Mutating a minibinder against a ParB-like nuclease domain-containing protein

The target is a ParB-like nuclease domain-containing protein from Actinomycetes, possibly a single domain of it.

Target sequence: MTKDSDKGHDGNPVLWHGEPEEHDYPAAGRYLSLLTDDARAAAIVESLRLAPVTHHVAKDILRASGLPLLTRDNPHVASDLAKIADGRPLSPVLLVRGDLDAGVAAQIADGYHRVCASYLTDENTDIPVKLVAPIGPGPSRSLEP

Starting binder sequence: QLSPEDRELYRTSSRAYEEFRERNGGSGDDERIELARETMIELFERYLDGDESAREAYELLARFFREN

A model of the two together, with the target as the first chain:
């Protein structure tokens, strides 16, 4: 007997909230403050609060970020996998665009473990994100995750 | 007195904010929109005081307002 004929809209096995949790924004800000100055981190956070939700697949997010795929040995990934299995929605991911010419990877400012859990479920999981371009054509080569 | 370039930057960025506010205003977002404006104003003042990274942050917000 199969009970999982309803895996969310579009047949996506992962369910998502429509918006990030409000506490995700200061968490992203704390992360970004390790990578850039306070002025830019604040501007990025305000942009993220107001950005529209768009979508990217899990494999592309990991590849653009250059971050490794964490597996279920990671307790936060295991927790997110349990949420997926229980049909509990995850919060959208907060992304900062990279810079191809400067060799700067995209930043997962919040939601790295959720991206990994989504990937482990299906590498093509379509993930709701808020994506902003923190650094225009300015000099920001110093960022290295 | 502001330079002509800085005056134009301020004028166009302020217009971008006002147009963004008109497109996106609603009771749920008004506090976020006002906070972003306050941040933008503070960044411009820091830029005028010589902090170049504040200028880049200011332009980031102004571009966000134009594009959204």
């Amino acid at each position: 007997m199969t009970k999982d004929s309803d895996k969310g809209h579009d047949g996506n096995p992962v369910l998502w909230h429509g918006e990030p949790e409000e506490h995700d924004y200061p968490a992203a800000g704390r992360y970004l403050s390790l990578l850039t100055d306070d002025a830019r981190a604040a501007a990025i956070v305000e942009s993220l609060r107001l950005a529209p939700v768009t979508h990217h697949v899990a494999k592309d997010i990991l590849r653009a970020s250059g971050l490794p795929l964490l597996t279920r040995d990671n307790p936060h990934v295991a927790s997110d996998l349990a949420k997926i299995a229980d049909g509990r929605p995850l919060s959208p991911v907060l992304l900062v665009r990279g810079d191809l010419d400067a060799g700067v990877a995209a930043q997962i400012a919040d939601g790295y473990h959720r991206v990994c859990a989504s990937y482990l479920t299906d590498e093509n999981t379509d993930i709701p994100v808020k994506l902003v371009a923190p650094i225009g054509p300015g000099p920001s080569r110093s960022l290295e995750p | 007195q502001l330079s002509p370039e800085d005056r134009e930057l301020y004028r166009t960025s302020s217009r971008a904010y006002e147009e963004f506010r008109e497109r996106n205003g609603g009771s749920g977002d008004d506090e976020r929109i006002e906070l972003a404006r306050e941040t933008m104003i503070e960044l411009f003042e820091r830029y005028l005081d010589g902090d170049e990274s504040a200028r880049e942050a200011y332009e980031l917000l102004a571009r966000f307002f134009r594009e959204n």

The structures here are computed rather than measured, and each effect on binding is a prediction based on how the modelled interface was rated.

Round 1 makes the mutation S53A in the binder's third helix, and predicted binding is essentially unchanged. The serine only grazes target Asp37 and Arg40, and the alanine is just as lightly in touch with target Asp37 and Ala39. Elsewhere, binder Leu60 loses its contact with target Ala43. The serine hydroxyl seems to contribute little, and the starting design remains the incumbent, the best design so far and the basis for the next mutation.

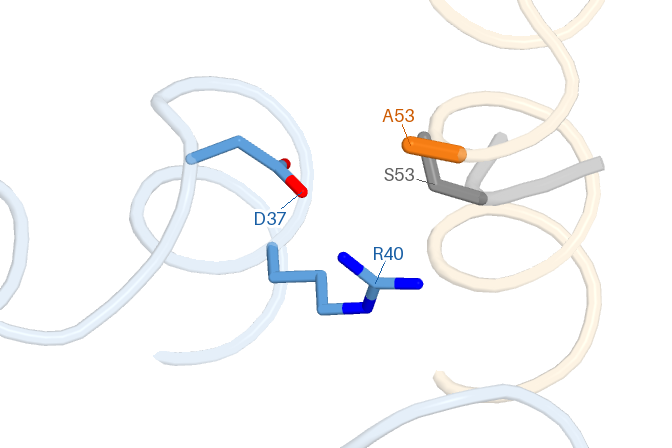
S53A beside target Asp37 and Arg40, with the old side chain in gray, the new one in orange and target residues in blue. Dashes in these pictures mark polar contacts in a single prediction; a bond that most other predictions lack is treated as absent in the text.

In round 2, A57M is predicted to weaken binding. Binder Ala57, also in helix 3, rests against target Ala39 and Arg40, whereas the methionine variant cannot be placed reliably on the target. An alanine at an interface often marks a spot where two backbones come close, so the likely problem is a lack of room for the longer side chain. Alanine stays.

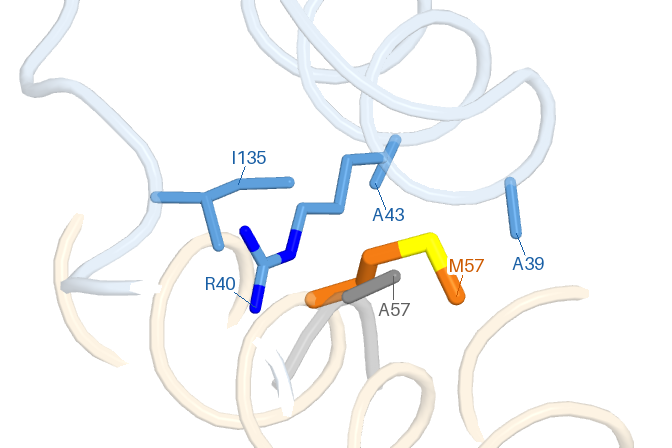
A57M with target Ala39, Arg40, Ala43 and Ile135.

Round 3 brings R63D, a predicted gain. This helix 3 position lies at the edge of the interface, where arginine brushes target Pro137 and aspartate brushes target Ser140. Such faint contacts do not explain the result, although reversing the charge could alter longer-range electrostatics. The Asp63 design becomes the incumbent.

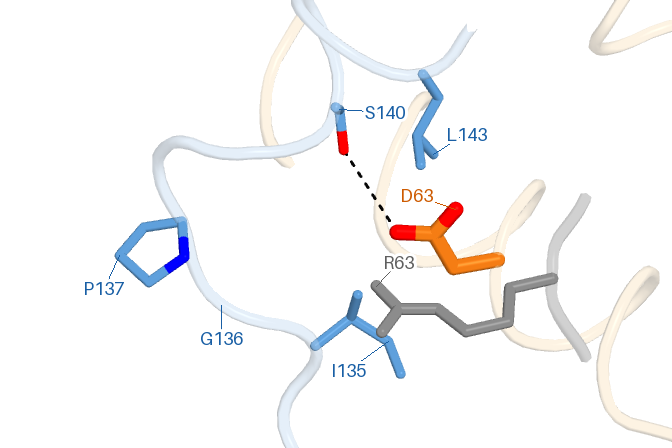
R63D near target Ile135, Gly136, Pro137, Ser140 and Leu143.

Round 4 tests F64Y, which is expected to hurt greatly. Binder Phe64 extends from helix 3 to lie against target Ser47, Leu50 and Ala51, and with tyrosine no dependable bound arrangement emerges. The two side chains differ only by a hydroxyl, which needs both space and a hydrogen-bond partner when buried. This largely nonpolar patch may not provide them, and phenylalanine is retained.

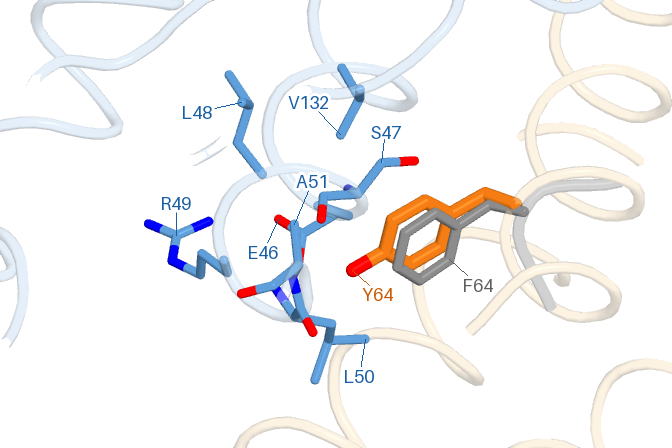
F64Y laid onto the earlier design's pose, among target residues including Ser47, Leu50 and Ala51.

With R32I in round 5, the predicted effect is strongly negative. In the incumbent, Arg32 of helix 2 forms salt bridges with target Glu19 and Glu22, donates a hydrogen bond to the backbone of target Arg49, and lies along that residue and Leu50. The isoleucine variant has no well-defined placement. A short, branched hydrocarbon cannot supply those polar interactions, which apparently outweigh the arginine's proximity to the like-charged target Lys130. The mutation is dropped.

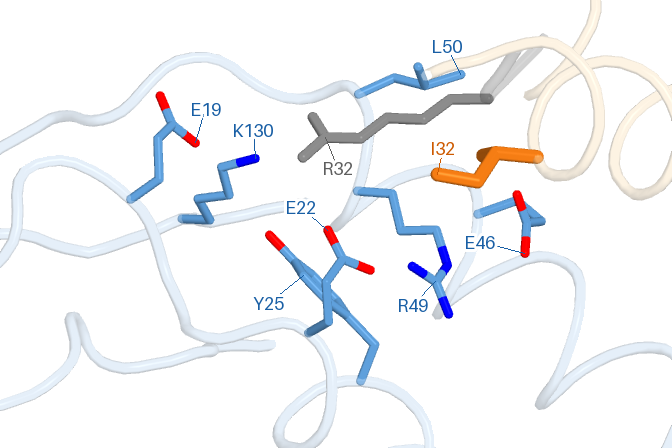
R32I with target Glu19, Glu22, Arg49, Leu50 and Lys130 among the surrounding residues.

Round 6 introduces Y17V in helix 1, and it is predicted to strengthen binding. Neither tyrosine nor valine makes consistent contact with the target, but binder Phe65 in helix 3 now meets target Leu50. The effect is presumably indirect, perhaps because the smaller side chain lets the binder's helices settle differently. Val17 joins Asp63 in the incumbent.

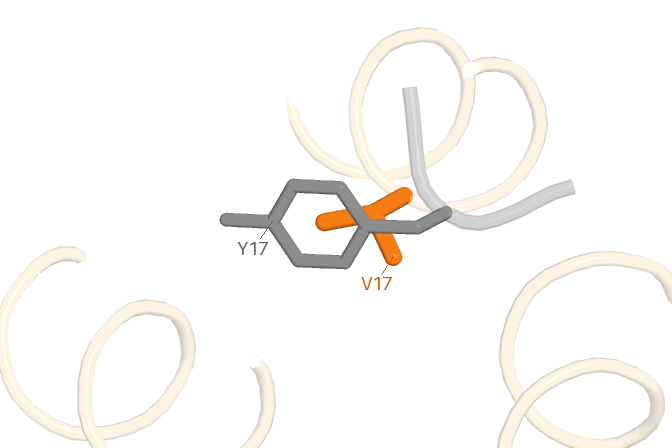
Y17V, with no target residue close enough to be drawn.

Round 7 combines two mutations, A36E/A57L, and ranks far worse than the incumbent. Binder Ala36 in helix 2 lightly touches target Glu46 and Leu50, while binder Ala57 sits against target Ala39 and Arg40. How the double mutant would dock is uncertain. The new glutamate might repel Glu46, and the leucine might be too bulky, as suspected for methionine, but their contributions cannot be separated. Both alanines are kept.

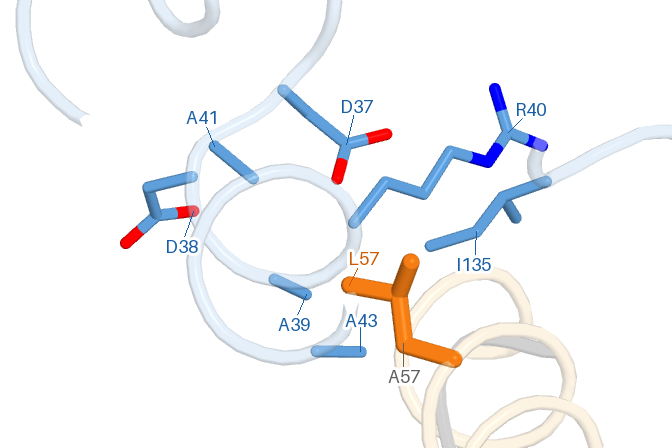
A57L laid onto the earlier design's pose, near target residues including Ala39, Arg40 and Ala43.

In round 8, R46E gives a large predicted loss. The incumbent's Arg46, in helix 2, forms a salt bridge with target Asp38, whereas glutamate merely skims target Ala39. The reversal removes an ion pair and puts a negative charge near an acidic residue, so lost attraction and added repulsion probably both count. The incumbent stands.

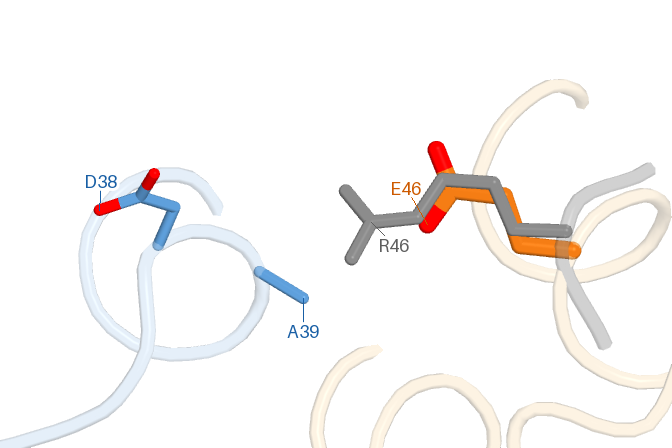
R46E opposite target Asp38 and Ala39.

Round 9 tries R46A, which is expected to hurt, though less than glutamate. Alanine cannot reach target Asp38 and has no lasting target contact, and a new contact between binder Leu60 and target Ile44 does not make up the difference. Because alanine removes the positive charge without adding a negative one, the result suggests that the salt bridge has value of its own. Arginine is retained.

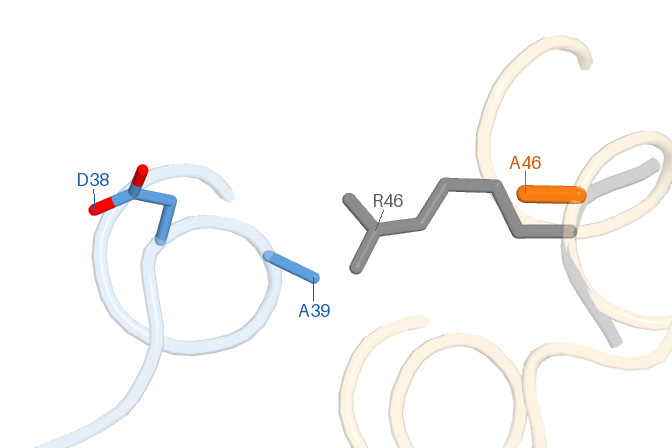
R46A beside target Asp38 and Ala39.

F20I, in round 10, is predicted to weaken binding sharply. Binder Phe20 reaches from helix 1 to press against target Leu50, and the isoleucine variant finds no convincing position on the target. Both residues are hydrophobic, but isoleucine is shorter and branches next to the backbone. The reach and flat shape of the ring may be what matters, and it stays in place.

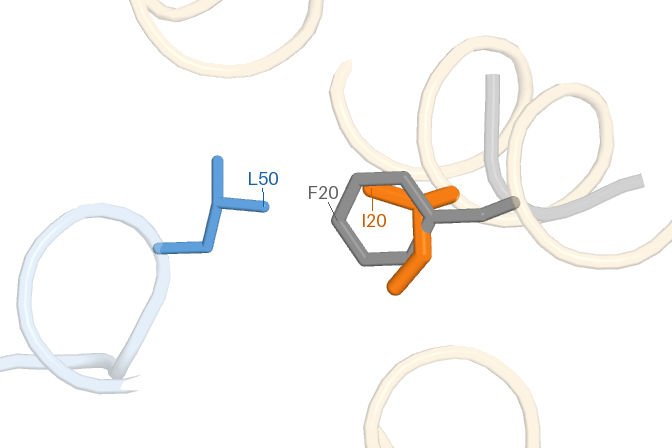
F20I next to target Leu50.

Round 11 makes R46F, and the design ranks far worse. Phenylalanine cannot reproduce the arginine's salt bridge to target Asp38, and the modelled complex is too uncertain to show new contacts. A large side chain appears to be no substitute for a positive charge opposite this carboxylate, so the incumbent is unchanged.

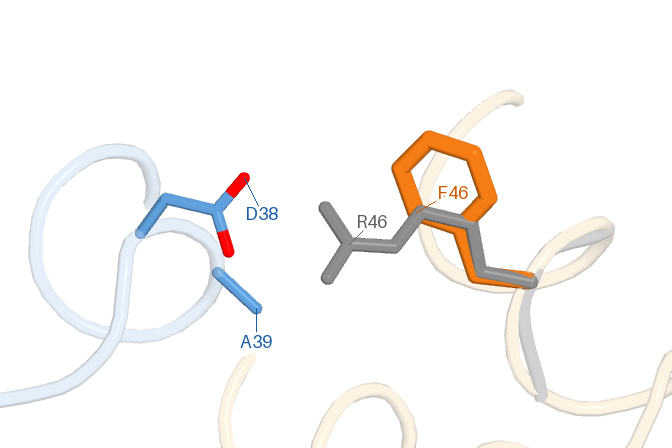
R46F laid onto the earlier design's pose, with target Asp38 and Ala39.

For L43W/L61I in round 12, the predicted loss is large. Binder Leu43 in helix 2 covers target Ala39, and binder Leu61 in helix 3 fits against target Ala43, Glu46 and Ser47. The variant yields no trustworthy binding geometry. Tryptophan adds considerable bulk and isoleucine moves the branch point toward the backbone, so either could spoil a close fit against the target's helix. Neither is tested alone, and neither is carried forward.

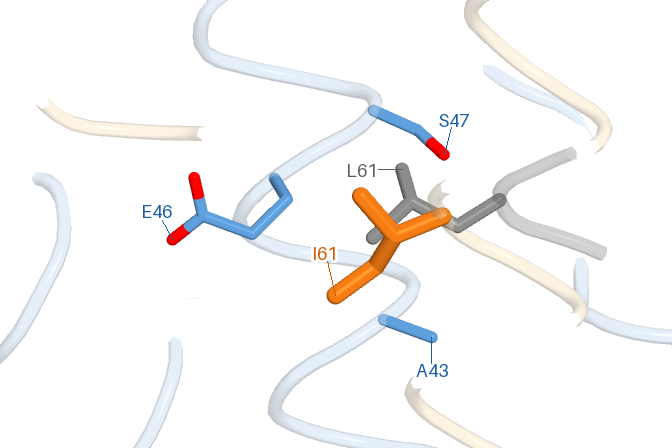
L61I facing target Ala43, Glu46 and Ser47.

Round 13 tests F20Y, and the predicted effect is negative. Where phenylalanine sits firmly on target Leu50, tyrosine makes only glancing contact, and binder Phe64 also loses its contact with target Ala51. The penalty is milder than with isoleucine, which suggests that keeping a ring helps but that a polar tip suits this site poorly. Phe20 remains in the binder.

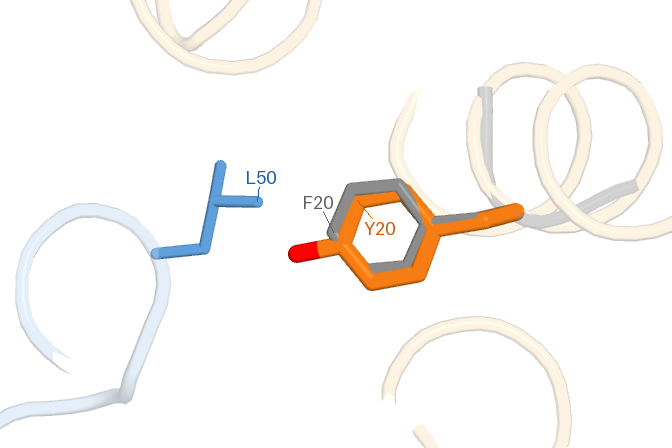
F20Y alongside target Leu50.

In round 14, L43F/A57Q is expected to hurt badly. Binder Leu43 and Ala57 converge on target Ala39 from different helices, and with both enlarged the binder can no longer be positioned with confidence. Crowding would fit every substitution tried at these two positions, although this pair does not show which mutation is responsible. Both are discarded.

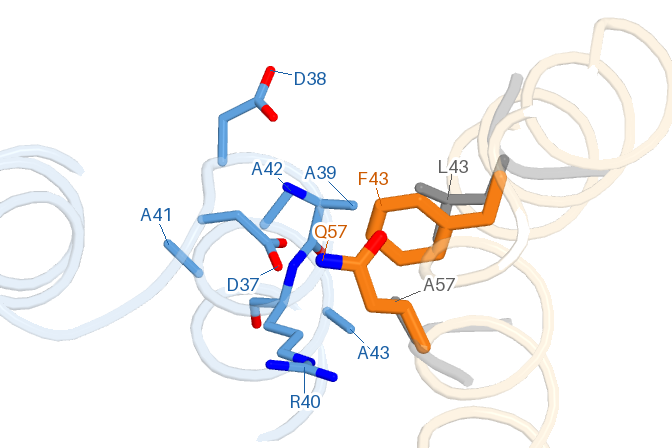
L43F/A57Q laid onto the earlier design's pose, along target residues Asp37 through Ala43.

Round 15 introduces R46L, which is predicted to weaken binding greatly. The ion pair with target Asp38 is no longer possible, and the variant's placement is unresolved. Like phenylalanine, leucine offers a nonpolar surface to a charged partner. The contacts do not explain why both fare worse than alanine, which also lacks the charge. The binder keeps its arginine.

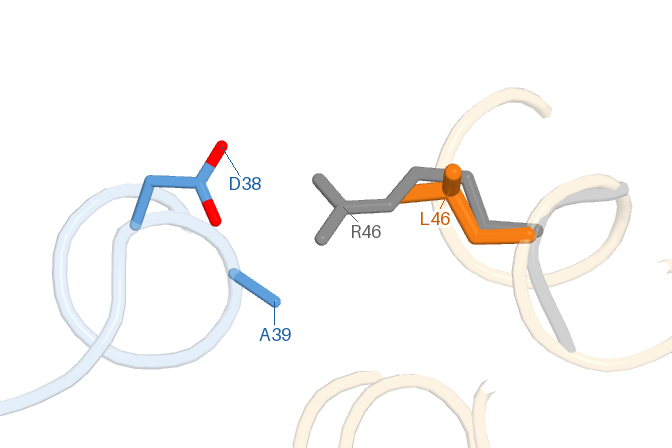
R46L laid onto the earlier design's pose, near target Asp38 and Ala39.

Round 16 makes L35R/D63N, and the pair ranks better than the incumbent. Binder Leu35 in helix 2 leans on target Arg49. Arginine keeps that contact, despite the like charge, and also lies against target Glu46 and forms a salt bridge with it. At binder position 63, aspartate has no persistent target contact in the incumbent, while asparagine just reaches target Ile135. Elsewhere, binder Asp29 gains a contact with target Leu50, and binder Leu60 loses one with Ile135.

The new salt bridge is a plausible source of the gain, since arginine can preserve hydrocarbon contact along its stem while pairing charges at its tip. Neither mutation is isolated, however, so the credit belongs to the pair. Both enter the incumbent alongside Val17.

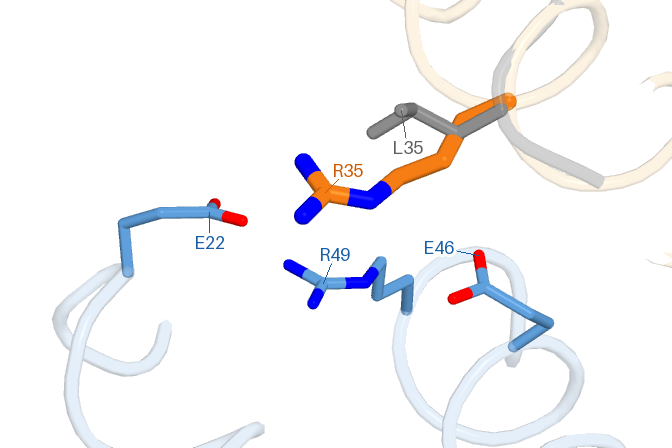
L35R with target Glu22, Glu46 and Arg49.

In round 17, R46Y/L60M is a predicted loss. Tyrosine gives up the salt bridge to target Asp38 and finds no steady partner. In helix 3, binder Leu60 contacts target Ala43 and Pro134, while methionine contacts target Ala43, Ile44 and Ile135, and binder Glu56 gains a salt bridge with target Arg40. Losing the binder's Arg46 is the likelier cause, given the earlier rounds, but the effect of methionine alone is unknown. Neither mutation is adopted.

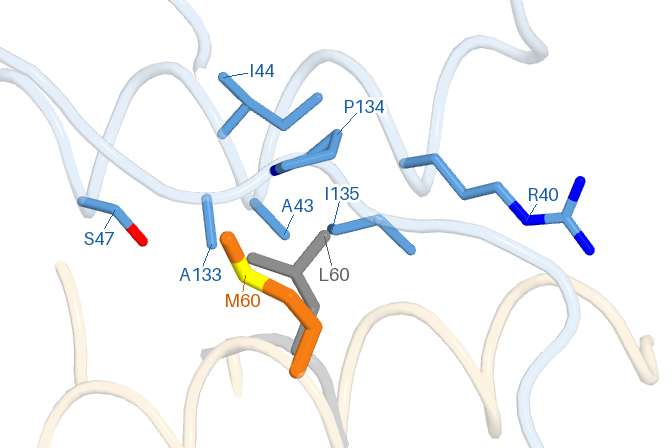
L60M among target residues including Ala43, Ile44, Pro134 and Ile135.

The best design overall is the one from round 16. It differs from the start by Y17V/L35R/R63N and ranks far better in predicted binding, with a confidently modelled interface.

Final binder sequence: QLSPEDRELYRTSSRAVEEFRERNGGSGDDERIERARETMIELFERYLDGDESAREAYELLANFFREN

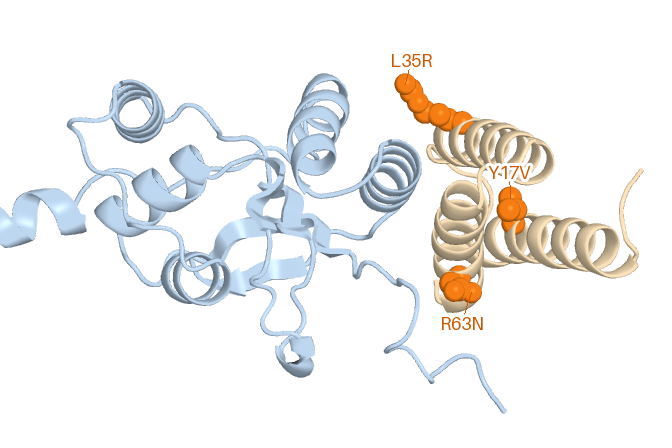
The whole final complex, with the target in pale blue, the binder in pale orange and the side chains that differ from the start as orange spheres.

The predictions favor a binder whose second and third helices lay a closely fitted, mostly nonpolar surface along the target's helix from Ala39 to Leu50. At one end, binder Leu43 and a small Ala57 meet target Ala39. In the middle, binder Leu60 and Leu61 cover target Ala43, and binder Thr39 rests on target Glu46. At the other end, binder Phe64, Phe65 and Asp29 gather around target Leu50. Phenylalanine is also preferred at binder position 20, although it is not among the final design's main contacts, and valine is preferred to tyrosine at position 17, away from the target.

Around that surface, the predictions favor arginines facing the target's acidic residues: binder Arg32 with target Glu19 and Glu22, binder Arg46 with target Asp38, and binder Arg35 with target Glu46, the last supported only together with binder Asn63. Positive charge seems useful where it has a partner, since the design ranks better without arginine at position 63. The changes to avoid, by these predictions, are replacing the binder's Arg32 or Arg46, enlarging its Ala57, and exchanging its Phe20 or Phe64 even for tyrosine. Extra bulk at binder position 43, glutamate at 36 and isoleucine at 61 are also suspect, though each appears only in a double mutant.